# An antibody Fv against 4-carboxymuconolactone decarboxylase

The binder covered a mostly helical surface of this enzyme from Pseudomonadota, together with the short tail at the end of the modelled chain. The surface combined a cluster of basic side chains, some exposed nonpolar residues and an acidic stretch leading into the tail. All structures and outcomes described here were computed, and no affinity was measured.

Target sequence: MQDEQYQQGLSTRREVMGDAFVDRALAGTTPFTQPIQDHISRNAWGDVWQREGLDRKTRSLVTVAMLTALGKQHELKGHLRGALNNGATVQELQEVLLHAAVYCGIPASVDAFRTAAEVIDGA

Starting Fv: VH: QVQLQESGPGLVKPSETLSLTCTVSGGSLISDKDYLTWIRQSPGKGLEWIGHIDDDLFTFYNPSLKSRLTISIDTSKTQFSLKLSSVTAADTAIYYCVRVEKKKKRRIWGQGTMVTVSS VL: DIQMTQSPSSLSASVGDRVTITCQASQDIYNKLNWYQQKPGKAPKLLIYDATNLQTGVPSRFSGSGSGTDFTFTISSLQPEDIATYFCQHKLYNASAFGGGTKVEIK

Numbering runs sequentially along each chain. Binder residues are marked heavy or light, and unmarked residues belong to the target.

In the starting model, heavy CDR-H2 faced the basic cluster of Arg24, Lys77 and Arg81. The light chain lay against Leu84, Val90, Val119 and Ile120. Both chains closed around the tail of Asp121, Gly122 and Ala123. Each variant was made from the best design so far, called the baseline, and compared with it.

## The light-chain contact patch and CDR-H2

The first variant changed heavy Arg107 to Lys, light Tyr30 to Phe and light Tyr93 to Phe. Together these were predicted to be neutral for binding, and the baseline stood. Heavy Lys107 kept the hydrogen bond to the Ala123 backbone. Light Phe93 lay against Arg81, Leu84, Val119 and Ile120 as the tyrosine had, with the same backbone hydrogen bond to Ile120. Light Phe30 still touched Val90 but lost its contact and hydrogen bond with Gln94. Neither hydroxyl appeared essential.

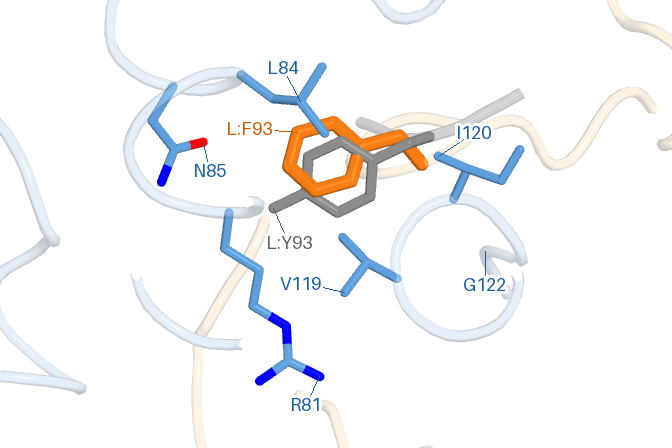
Light Tyr93 to Phe beside target Arg81, Leu84, Val119 and Ile120, with the old side chain gray, the new one orange and target residues blue. In every panel, a dashed line is a polar contact in that particular model; the text goes by what most predictions agree on, which may be fewer bonds.

With heavy Asp54 changed to Tyr, the binder was expected to attach much less firmly, and the mutation was dropped. The aspartate had formed a salt bridge with Arg81, whereas the variant could not be placed reliably on the target. A bulky neutral ring cannot replace that charge pairing and may also have crowded the site.

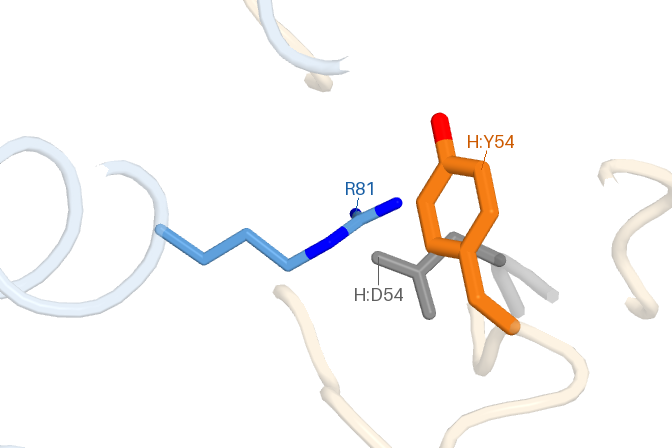
Heavy Asp54 to Tyr, shown with target Arg81.

Relative to the baseline, heavy Leu57 to Arg with light Tyr93 to Val seemed in the model to favor complex formation, and both were carried forward. Heavy Leu57 had only grazed Ala20, while the longer arginine rested against Ala20 and Arg24, despite sharing the latter's charge. Light Val93 gave up Arg81, kept Leu84, Val119 and Ile120, and added Gly122, with its backbone bond to Ile120 intact. Nearby, heavy Asp55 exchanged its Lys77 salt bridge for a backbone hydrogen bond with Arg24. Closer packing at either mutated site could explain the gain.

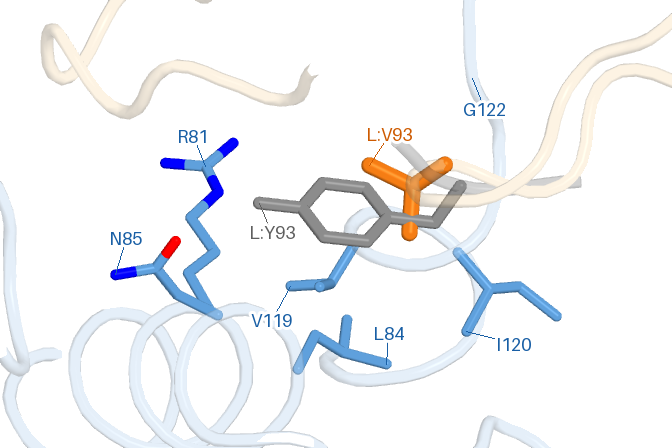
Light Tyr93 to Val among target Arg81, Leu84, Val119, Ile120 and Gly122.

Heavy Arg57 to Gly with light Val93 back to Tyr was computed to be unfavorable for binding, and neither was kept. Lacking a side chain, heavy Gly57 scarcely reached Ala20 or Arg24. Light Tyr93 retained the backbone bond to Ile120 but now packed only against Leu84. This supported the value of the previous pair without showing which member mattered more.

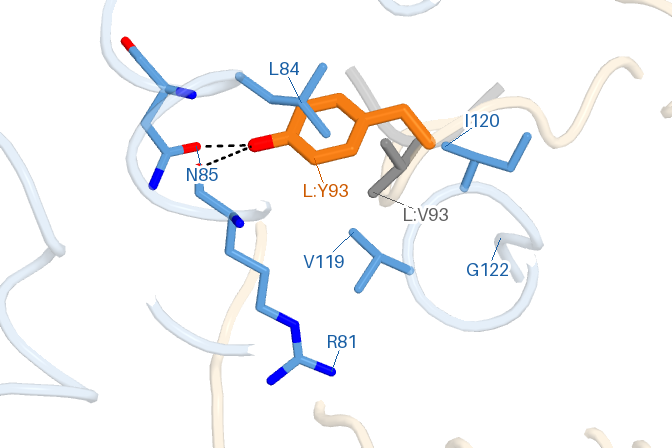
Light Val93 to Tyr near target Leu84, Val119, Ile120 and Gly122.

## Around the tail and along the helices

A variant combining heavy Thr37 to Trp, heavy Val100 to Leu and light Leu92 to His was predicted to come out far behind the baseline, and was set aside. Heavy Thr37 and Val100 had both touched Ala123, and light Leu92 had lightly brushed Val90, Ile120 and Gly122. No dependable complex emerged. Enlarging both neighbors of Ala123 may have left too little room for the tail, although the histidine could also have contributed.

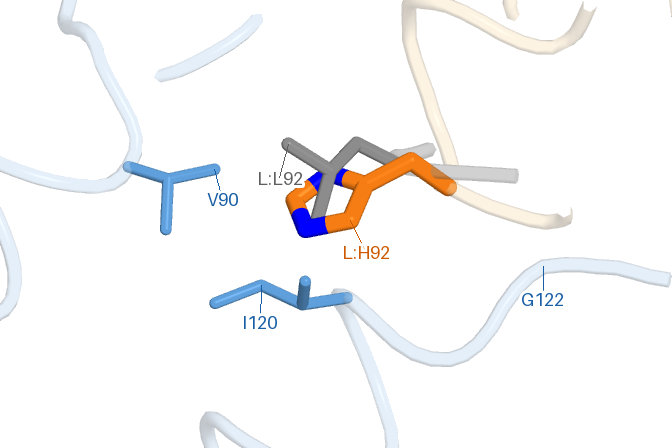
Light Leu92 to His, shown with target Val90, Ile120 and Gly122.

Changing heavy Arg57 to Glu, heavy Val100 to Phe and light Tyr30 to Arg hurt predicted binding severely, so the baseline stayed. The original residues had contacted Ala20 and Arg24, Ala123, and Val90 and Gln94, respectively. Glutamate might have seemed a natural partner for Arg24, but the binding mode was too uncertain to reveal any such pairing. Bulk at heavy position 100 was again a suspect, as was the loss of the aromatic ring beside Val90.

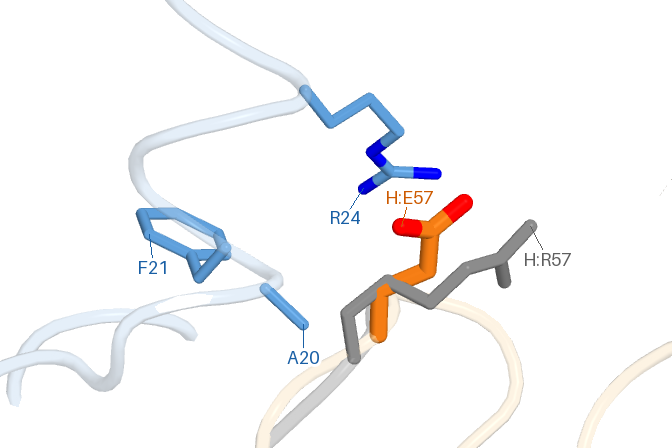
Heavy Arg57 to Glu near target Ala20, Phe21 and Arg24.

Carrying heavy Tyr35 to Asn and light Lys91 to Glu, the binder was expected to hold the target far less firmly, and the pair was rejected. Heavy Tyr35 had hydrogen-bonded to the Asp121 backbone and lain against Gly122 and Ala123. Light Lys91 had made a salt bridge with Asp121 and a backbone hydrogen bond with Gly122. Neither replacement kept a stable contact, and the binder shifted, losing other contacts with Glu118 and Ala123. Repulsion between the new glutamate and Asp121 was a plausible cause, alongside the lost packing at heavy position 35.

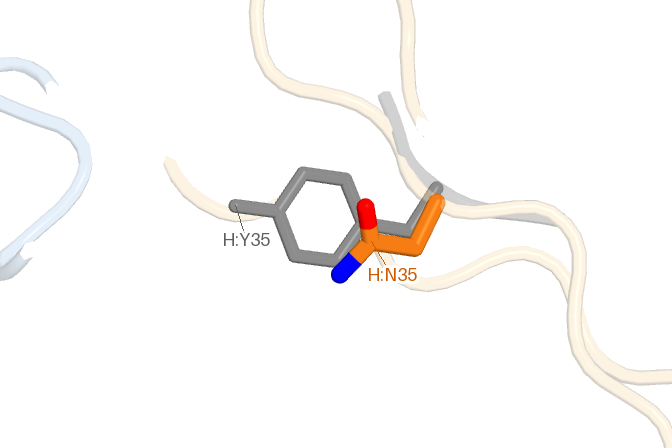
Heavy Tyr35 to Asn, with the old binder laid onto the new pose and no target residue close enough to draw.

On its own, heavy Arg107 to Lys seemed to leave modelled complex formation about the same, and arginine was retained. In this baseline the arginine made only a glancing contact with Ala123, whereas lysine hydrogen-bonded to its backbone. Either long basic side chain apparently suited the position.

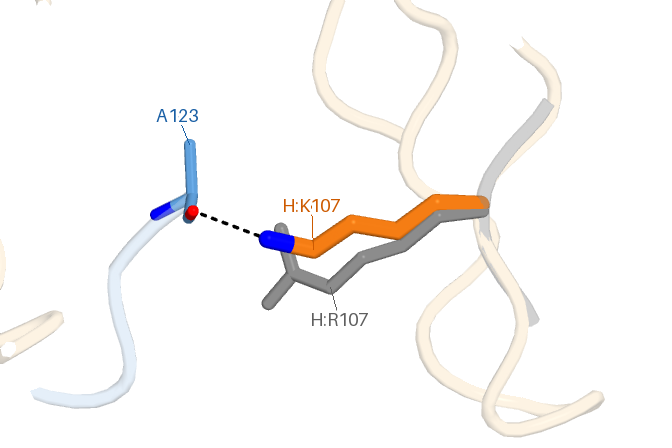
Heavy Arg107 to Lys beside target Ala123.

Heavy Thr37 to Arg with heavy Phe58 to Gly was computed to be roughly neutral for binding, and was not adopted. Heavy Arg37 touched Ala123 as threonine had, so size alone was no barrier there. Heavy Gly58 lost the phenylalanine's packing against Met17, Phe21, Gly78 and Arg81. The contacts did not explain why removing so much cost so little.

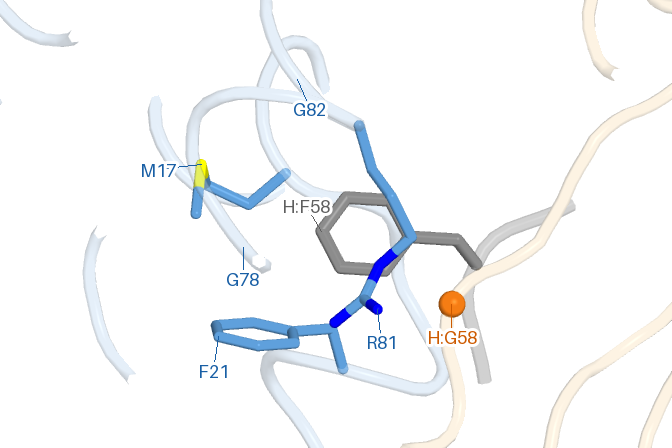
Heavy Phe58 to Gly, shown with target Met17, Phe21, Gly78, Arg81 and Gly82.

The single mutation heavy Tyr35 to Leu was predicted to come out ahead, and it became the new baseline. Leucine gave up the hydrogen bond to the Asp121 backbone but still packed against Gly122 and Ala123. Elsewhere, heavy Lys33 settled against Glu118, heavy Phe58 traded Gly78 for Gly82 and Asn85, and heavy Asp55 lost its salt bridge with Arg81. A compact nonpolar side chain may have seated the tail better than tyrosine while preserving the packing that the asparagine variant lacked.

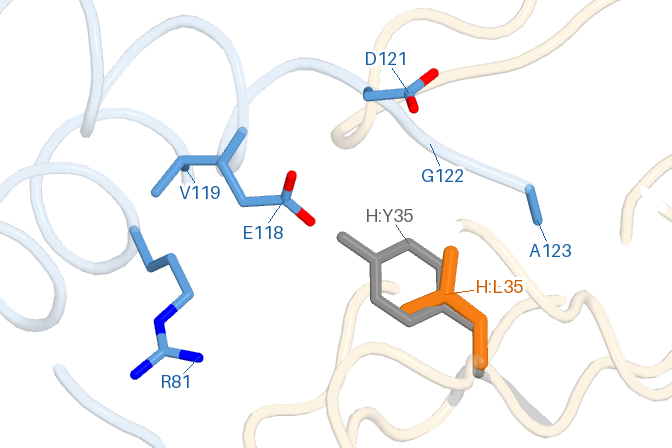
Heavy Tyr35 to Leu near target Asp121, Gly122 and Ala123.

## The acidic stretch and its surroundings

Changing heavy Lys33 to Ser, heavy Asp55 to Glu and light Lys32 to Leu helped predicted binding, and all three entered the baseline. Heavy Ser33 replaced a salt bridge to Glu118 with a hydrogen bond. The longer heavy Glu55 kept the backbone bond with Arg24 and reached Lys77, which heavy Asp56 released. Light Leu32 surrendered its salt bridge with Asp121 but packed against both that residue and Ile120. Heavy Lys102 and light Lys91 still paired with the acidic stretch, so the removed charges may have been redundant. No single mutation could be credited.

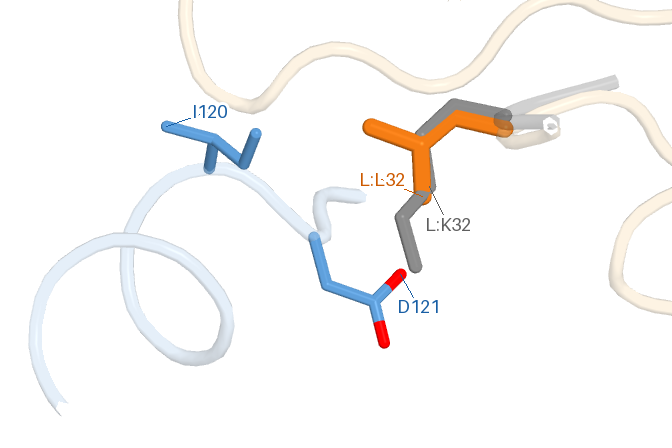
Light Lys32 to Leu beside target Ile120 and Asp121.

With heavy Lys102 changed to Arg, the binder was expected to attach about as firmly, and lysine stayed. Both side chains lay against Asp121 and hydrogen-bonded to the backbones of Glu118 and Asp121. The Glu118 salt bridge disappeared, as did the hydrogen bond from heavy Ser33, while packing on Gly122 and Ala123 increased elsewhere. A positive hydrogen-bond donor seemed more important here than one particular salt bridge.

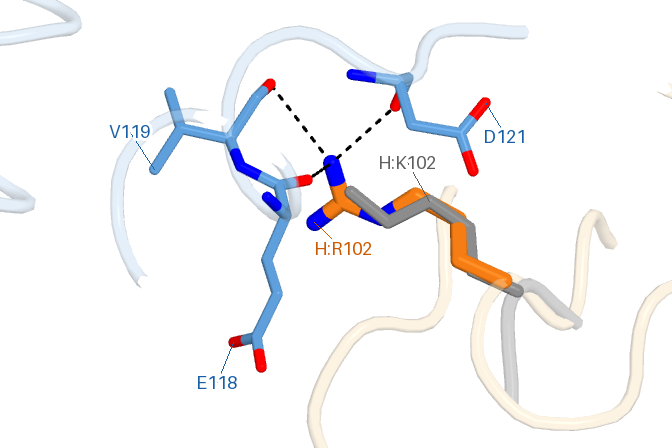
Heavy Lys102 to Arg near target Glu118, Val119 and Asp121.

Against the baseline, heavy Phe60 to Leu, heavy Val100 to Phe and light Asp28 to Glu together seemed to strongly disfavor the modelled complex, and were discarded. Heavy Leu60 lost the ring's contacts with Arg81 and Leu84 and only skimmed Asn85. Light Glu28 lost the backbone hydrogen bond with Gln91. Heavy Phe100 reached Gly122 as well as Ala123, but heavy His52 no longer touched Ala123, which was consistent with crowding. Any of the three could have driven the decline.

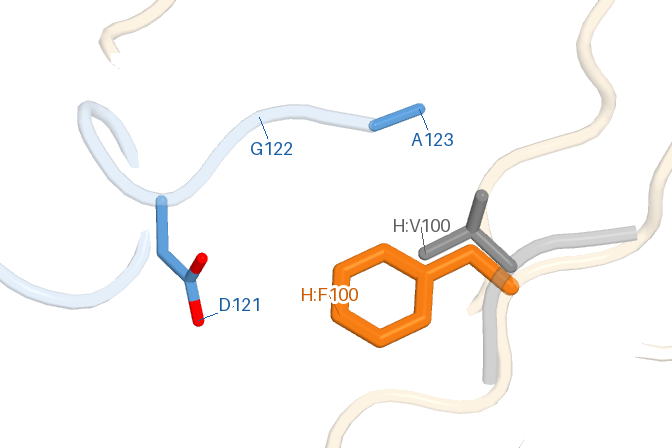
Heavy Val100 to Phe, shown with target Asp121, Gly122 and Ala123.

Heavy Lys102 to Glu with light Asp28 to Glu was computed to be highly unfavorable for binding, leaving the baseline in place. Heavy Glu102 still touched Asp121, but it set one negative charge beside another and lost both the backbone hydrogen bonds and the Glu118 salt bridge. Light Glu28 again had no lasting contact. Since arginine had been tolerated at heavy position 102, charge reversal was the likelier cause, though it was not isolated.

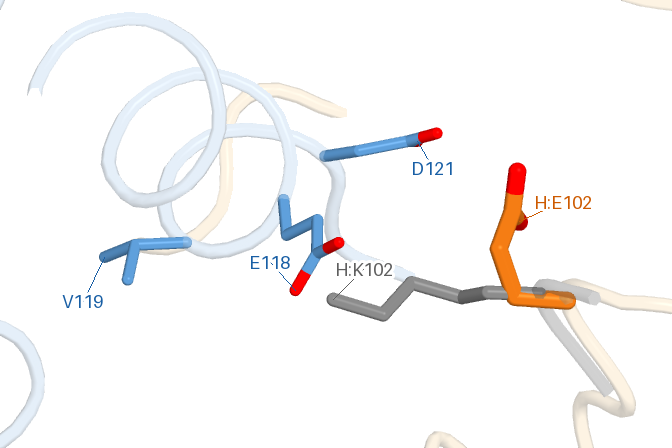
Heavy Lys102 to Glu near target Glu118, Val119 and Asp121.

## What the target wants from a binder

The best design carried heavy Ser33, Leu35, Glu55 and Arg57 with light Leu32 and Val93. Its interface was modelled with confidence, and its predicted binding was far better than that of the starting Fv.

Final Fv: VH: QVQLQESGPGLVKPSETLSLTCTVSGGSLISDSDLLTWIRQSPGKGLEWIGHIDEDRFTFYNPSLKSRLTISIDTSKTQFSLKLSSVTAADTAIYYCVRVEKKKKRRIWGQGTMVTVSS VL: DIQMTQSPSSLSASVGDRVTITCQASQDIYNLLNWYQQKPGKAPKLLIYDATNLQTGVPSRFSGSGSGTDFTFTISSLQPEDIATYFCQHKLVNASAFGGGTKVEIK

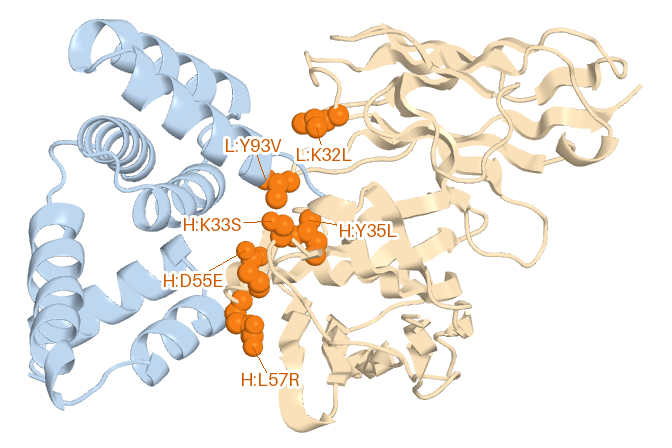
The final complex, with the target pale blue, the binder pale orange and side chains that differ from the start as orange spheres.

The predictions favored acidic residues facing the basic cluster, with heavy Asp54 and Asp56 at Arg81 and heavy Glu55 at Lys77. Heavy Asp54 had the most direct support. Beside them, the favored design used heavy Arg57 to reach Ala20 and Arg24, and heavy Phe60 to cover Arg81 and Leu84. Heavy Phe58 packed broadly but could be removed, at least alongside heavy Arg37.

At Glu118 and Asp121, the models favored Lys or Arg at heavy position 102 and Lys at light position 91, while a small polar residue served at heavy position 33. Around Val119, Ile120 and the tail they favored compact nonpolar side chains: heavy Leu35 and Val100, and light Leu32 and Val93. Either basic residue at heavy position 107 could bond to the tail's backbone.

The predictions argued against tyrosine at heavy position 54, acids at heavy position 102 or light position 91, and larger side chains at heavy position 100. They also cast doubt on glutamate at light position 28. Apart from the first, these cautions rested on combined mutations.